Designing a minibinder against a plasmid stabilization protein

Our target was a plasmid stabilization protein from Enterobacterales, or possibly one domain of it. The site combined strands bearing hydrophobic side chains with helices and a loop rich in acidic residues.

The target sequence: MAYTVIFSPAAERQITDLHDYIAVHGSQMIADRFISELLDYLDGFIIFPERGNRRDDIRPGLRITHFRHRTVIAFAVDDEQILIAGIYHGGQSYD

The starting minibinder, 90 residues long: MSRRRREGETEEEREERRRRIRELTERYRELKRKFKEAYRRGDLDKAEKYLEEMKEIDKEVREVRGLKEYYAFAGLPHMERKVKWRRAQQ

Co-folded model of the target and the binder:
Amino acid sequence: MAYTVIFSPAAERQITDLHDYIAVHGSQMIADRFISELLDYLDGFIIFPERGNRRDDIRPGLRITHFRHRTVIAFAVDDEQILIAGIYHGGQSYD
Amino acid sequence: MSRRRREGETEEEREERRRRIRELTERYRELKRKFKEAYRRGDLDKAEKYLEEMKEIDKEVREVRGLKEYYAFAGLPHMERKVKWRRAQQ
């Protein structure tokens, strides 16, 4: 495989926070299913030459892509690595 | 961001490192499947056992890749929290 994916501690905390948010606003079952699907998506995260929208205006090298419309995955590609820098929901700031 | 710059690493050493990571990743994915099945059935002893094995794989992959501050796999803190929460419900 050409790229290895890594996850920041912030992204891991955001996964937990997103689970809590969905559980409060929906149900525990809905939250569990959504996060399980998100984790599977991240486990198979594959970079394409055109994957994600560039957001160099926020941070050099930053890209974003969407999972299920309202969840944004912020990532950076450097050398042979992909850093999942953050996971945002509902229009949260990427900063 | 990356700490994997390895001056003097041969192509053979690099390929062996990548092969080891692939093997560990395949094992991790199998354990994750077993974790999900055990968790769904409420077999928290097995779920915790699989989770501990997954955490060891994450640690080994991080060591092979020279990572200190990052996770190699998504969601380990989340899965650990879920097991602890559900065990407290019993």

Every structure and binding effect here was computed rather than measured.

At the start, the binder's first helix formed salt bridges with target D40, D43 and E80. The loop after its second helix lay along target I6 and F7, and its third helix rested against the target's helices.

The first trial combined M1Y and K32E. Binder M1 had no steady contact, while K32, in the first helix, paired with target D40. With these changes, predicted affinity fell sharply. No reliable pose emerged. Placing glutamate opposite aspartate plausibly turned attraction into repulsion, although neither change was tested alone.

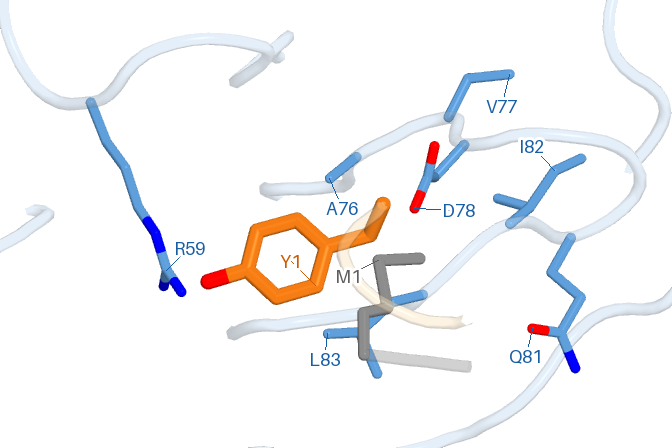
M1Y overlaid on the earlier pose, with the old side chain gray, the new one orange, and target residues including D78, Q81 and L83 blue. The close-ups each come from a single predicted structure, whose polar contacts are dashed; the text goes by what most predictions agree on, which may be fewer bonds.

Trial 2 paired R4K, where the arginine grazed target D79 and Q81, with R65L, where a second-helix arginine rested on target T4. The model said the pair greatly weakened the interface. It could not place the binder with confidence, so there were no contacts to explain why.

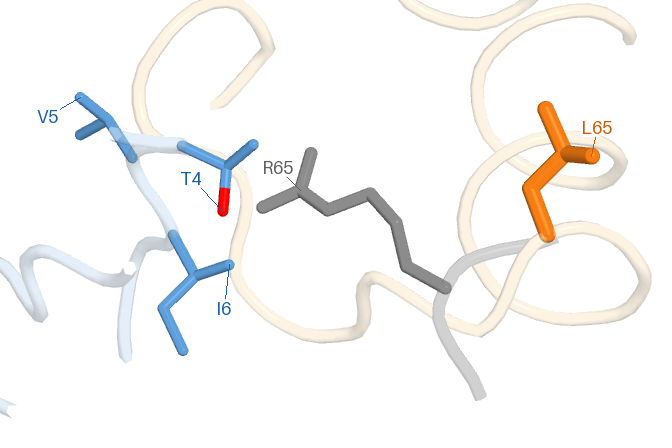
R65L overlaid on the earlier pose, beside target T4, V5 and I6.

Trial 3 made F73M and A74L in the loop along the target's strand. Binder F73 brushed target F7 and E12, and A74 sat against target F7 and L42. By the model's reckoning, this variant bound more weakly than the start. Binder M73 reached target T4, while L74 made a backbone hydrogen bond with target V5 and packed more widely. But the pose shifted, breaking binder K32's salt bridge and G75's hydrogen bond to target E12, which may have outweighed the gains.

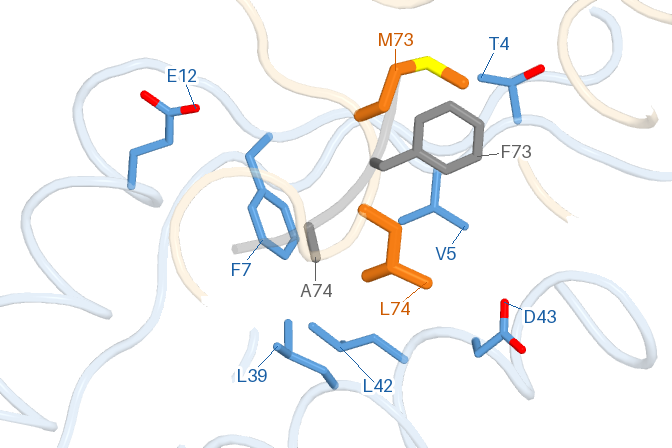
F73M and A74L among target T4, V5, F7, L39, L42 and D43.

Trial 4 combined L67F, at a loop leucine touching target I6, with R81M, at a third-helix arginine that touched target T16 and paired with D20. Modelled affinity dropped. The phenylalanine still met target I6, and the methionine lay against target T16, H19 and D20. The added packing perhaps failed to repay the lost salt bridge.

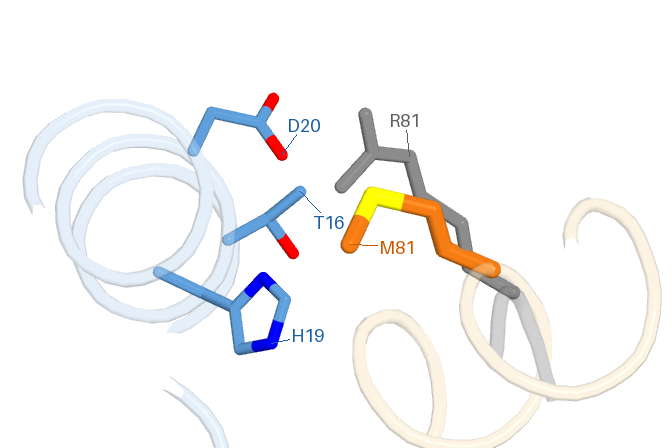
R81M beside target T16, H19 and D20.

Trial 5 replaced that same arginine through R81H and added G75T, at a loop glycine whose backbone hydrogen-bonded to target E12. The prediction was a much weaker interface. No dependable pose was found. Histidine is shorter than arginine and mostly neutral, and threonine restricts a backbone that glycine leaves flexible, so either could have contributed.

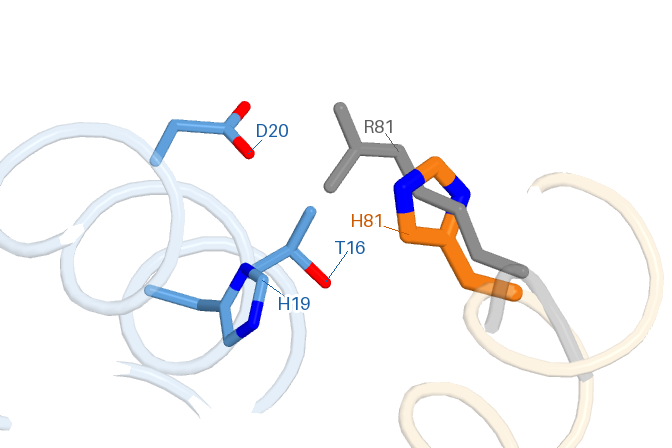
R81H overlaid on the earlier pose, near target T16, H19 and D20.

Trial 6 brought together R4K and A74L, replacing the arginine near target D79 and Q81 and the alanine against target F7 and L42. The model rated this a far weaker binder than the start. Its placement was uncertain, so crowding by the leucine remained only a guess.

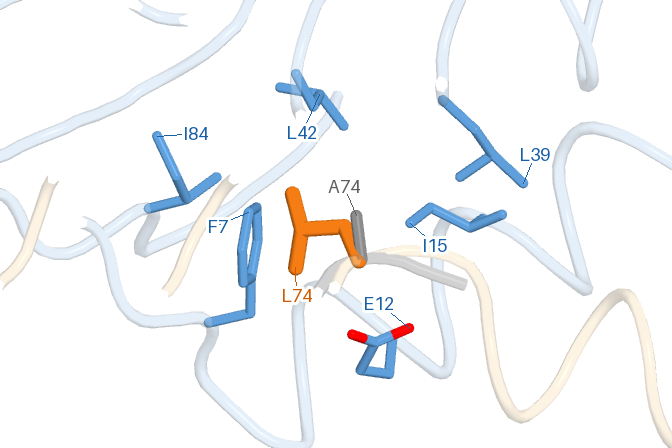
A74L overlaid on the earlier pose, near target F7, L39 and L42.

Trial 7 made K82L and W85R in the third helix, where the lysine paired with target D32 and the tryptophan leaned on target Q28. Through these changes, predicted affinity rose sharply. Binder L82 only skimmed target H19, Q28 and D32, while R85 formed a salt bridge with target D20. Moving the positive charge about one helical turn may have suited this acidic surface, though the credit belonged to the pair. Both changes were carried forward.

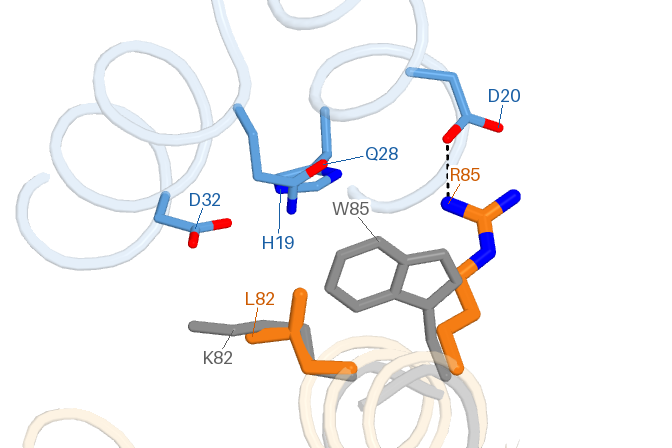
K82L and W85R with target H19, D20, Q28 and D32.

Trial 8 added S2N near the binder's N terminus and L76W in its third helix. The old residues lightly touched target Q81 and E12, respectively. The model said this weakened the interface relative to the best design so far. Neither new side chain found a steady partner, so the tryptophan apparently added bulk for no return. Elsewhere, binder Y71 gained target P9, and binder A74 lost target L42.

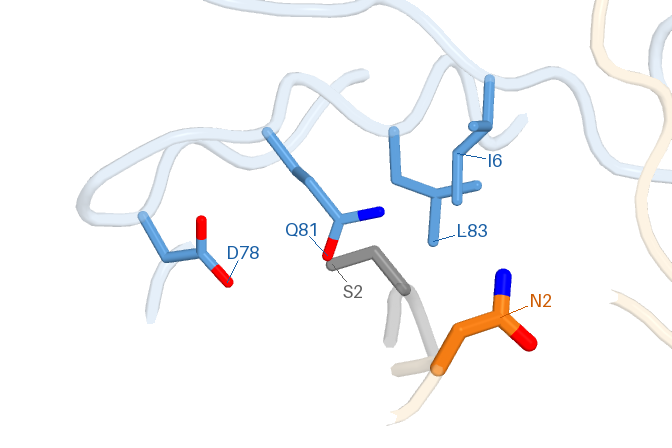
S2N near target I6, D78, Q81 and L83.

Trial 9 was A72K alone, at a loop alanine just touching target V5 and F7. By the model's reckoning, it bound less well than the best design so far. The lysine reached target T4 but formed no salt bridge, and an unpaired charge may have been costly beside this largely hydrophobic strand.

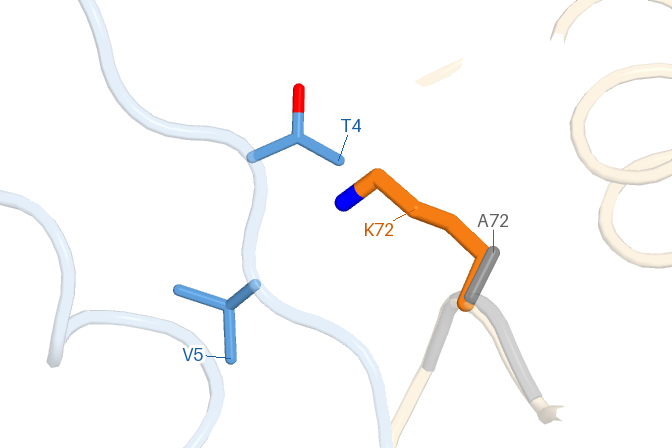
A72K beside target T4 and V5.

Trial 10 combined Y70S and A74P in the same loop. The tyrosine covered target I6, F7, S8 and L83, while the alanine touched target F7 and L42 and hydrogen-bonded through its backbone to target D43. Computed affinity fell steeply. The serine bonded to the backbone of target F7, and the proline met target V5 and F7. However, the pose moved, and binder K36, Y71 and G75 lost hydrogen bonds. Proline, being rigid and lacking an amide hydrogen, may have disrupted the loop's fit.

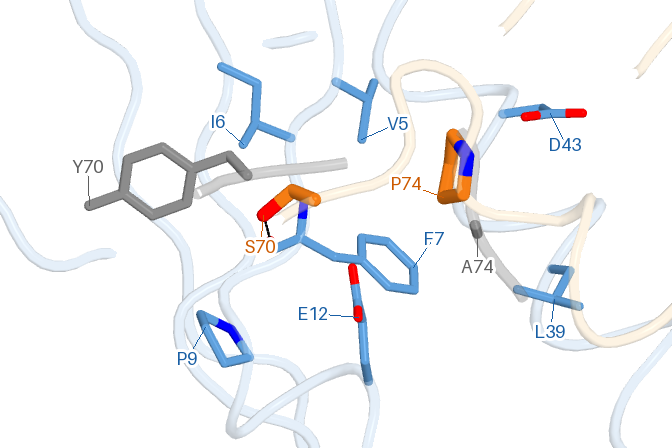
Y70S and A74P with target V5, I6, F7 and D43.

Trial 11 tested R65L alone, replacing the second-helix arginine against target T4. The model said it strengthened the interface, and the change was kept. The leucine held the same contact, and binder Y70 gained target P9. An uncharged side chain probably suited a spot where arginine had no salt bridge. That cast suspicion on R4K in trial 2, although the background now differed.

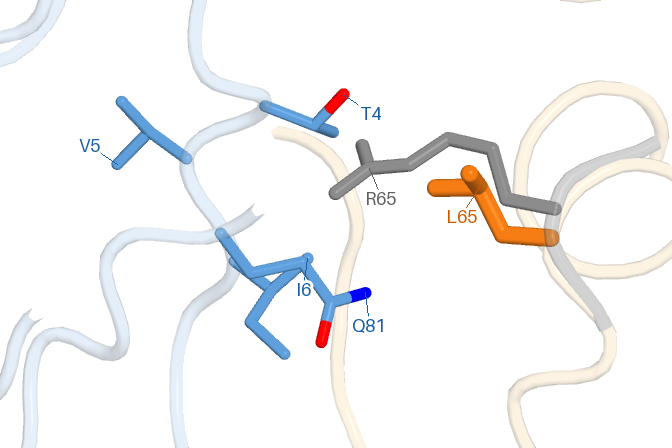
R65L beside target T4, V5, I6 and Q81.

Trial 12 made L82F, at the third-helix leucine that skimmed target H19, Q28 and D32. The variant was predicted to bind far more weakly than the best design so far. The ring pressed against target H19 and D32, binder M79 gained target L39, and binder P77 lost target E12. A bulky aromatic among polar neighbours may have unseated the helix.

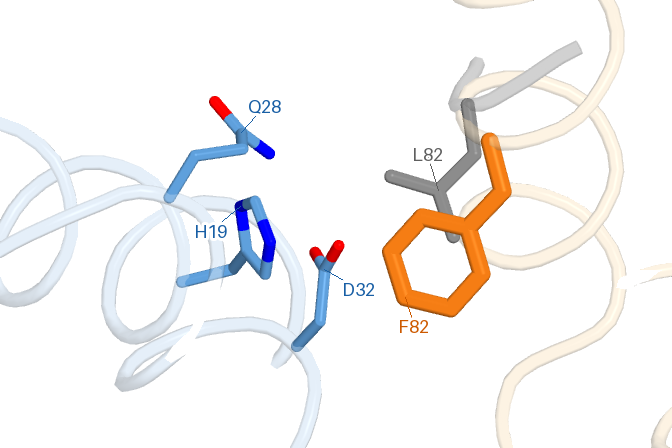
L82F among target H19, Q28 and D32.

Trial 13 paired the loop changes Y70G and F73M. The tyrosine spanned target I6 through P9 and L83, and the phenylalanine brushed target F7 and E12. Predicted affinity rose, and both changes were carried forward. Neither new residue made much contact, but the pose shifted. Binder S2 settled on target L83, and binder R3 formed a salt bridge with target D78 and a hydrogen bond with Q81. Binder K32, K36 and L65 lost their links to target D40, S36 and T4, respectively. A slimmer, more flexible loop may have let the binder seat itself better overall.

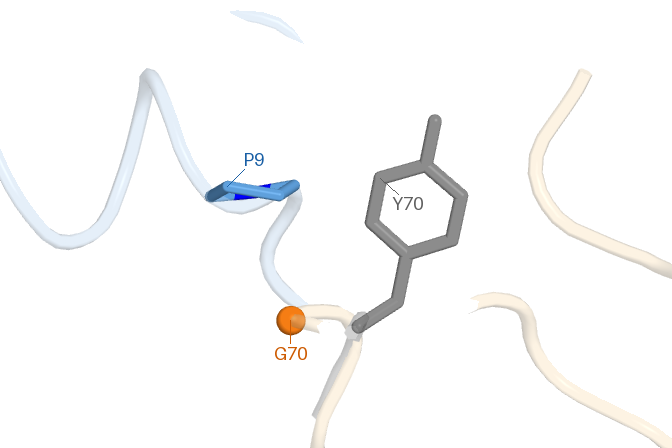
Y70G near target P9, with the old binder overlaid on the new pose.

Trial 14 combined S2L, at the serine on target L83, with E26N, at a first-helix glutamate grazing target A2. The model said the interface stayed about as strong. The leucine touched target Q81 as well as L83, and the asparagine still grazed target A2, suggesting some tolerance at these positions. Neither change was kept.

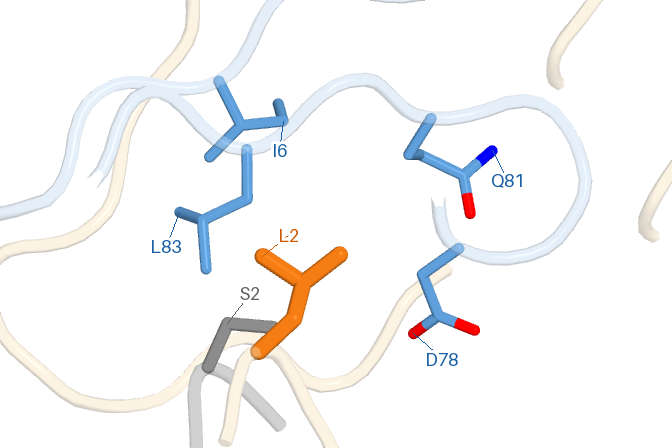
S2L near target I6, D78, Q81 and L83.

Trial 15 was Y71L, at a loop tyrosine lying across target I6, S8 and P9. By the model's reckoning, this was a much weaker binder than the best design so far. The leucine touched the same residues, but binder S2 lost target L83, and binder R3 lost its hydrogen bond to target Q81. The broad ring may have helped hold the binder where its N terminus could engage.

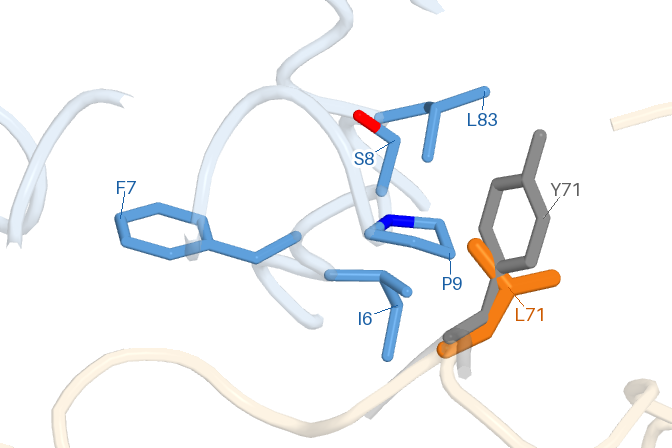
Y71L with target I6, F7, S8, P9 and L83.

Trial 16 paired M73V, at the loop methionine lightly touching target T4, V5 and I6, with P77D, at a third-helix proline against target E12. Predicted affinity held roughly steady, and neither change was kept. The valine stayed in light contact, while the aspartate brought a like charge close to target E12. Binder R22 gained target A2, and binder T25 lost its packing against target T4. These contacts did not explain why the charge was tolerated.

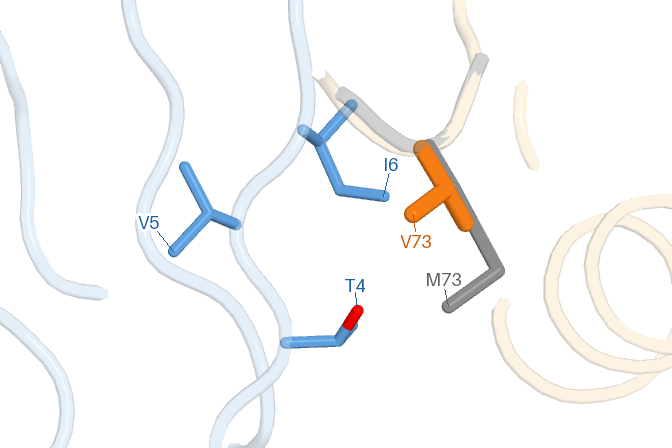
M73V beside target T4, V5 and I6.

The best design overall came from trial 13 and carried R65L, Y70G, F73M, K82L and W85R. It was predicted to bind far better than the start, with a confidently modelled interface.

Its sequence: MSRRRREGETEEEREERRRRIRELTERYRELKRKFKEAYRRGDLDKAEKYLEEMKEIDKEVREVLGLKEGYAMAGLPHMERLVKRRRAQQ

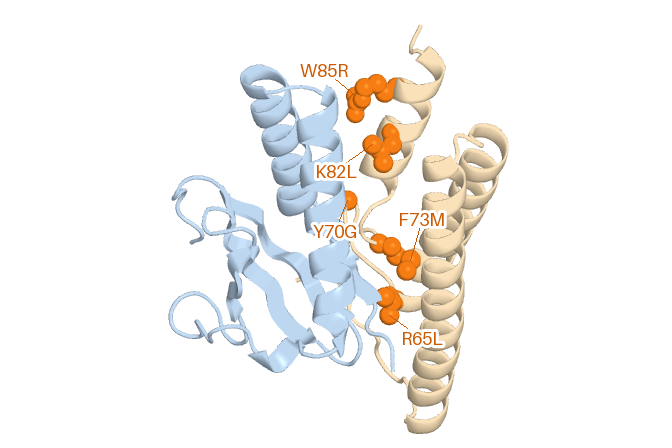
The final complex, with the target pale blue, the binder pale orange, and side chains that differ from the start as orange spheres.

So what did this target want? At the centre, the predictions favored a loop lying close along its strand, with tyrosine at binder position 71 over target I6, S8 and P9, and leucine at 67 against target I6. They favored alanines at 72 and 74, whose backbones bonded to target F7 and V5. Leucine was preferred to arginine at 65, and glycine at 70 was favored together with methionine at 73.

Around that centre, the predictions favored positive side chains facing the target's acids. Binder R3, R18 and R22 met target D78, D79 and E80, while binder K32 and K36 met target D43 and D40. In the third helix, H78 both packed and hydrogen-bonded against the target, and the favored pair of L82 and R85 met target D32.

The single changes argued against lysine at binder position 72, phenylalanine at 82 and leucine at 71. The paired ones argued, less directly, against an acid at 32 and leucine or proline at 74. Extra local contact often came with weaker predicted binding, so the predictions favored side chains that fitted the whole interface over those that simply touched more of the target.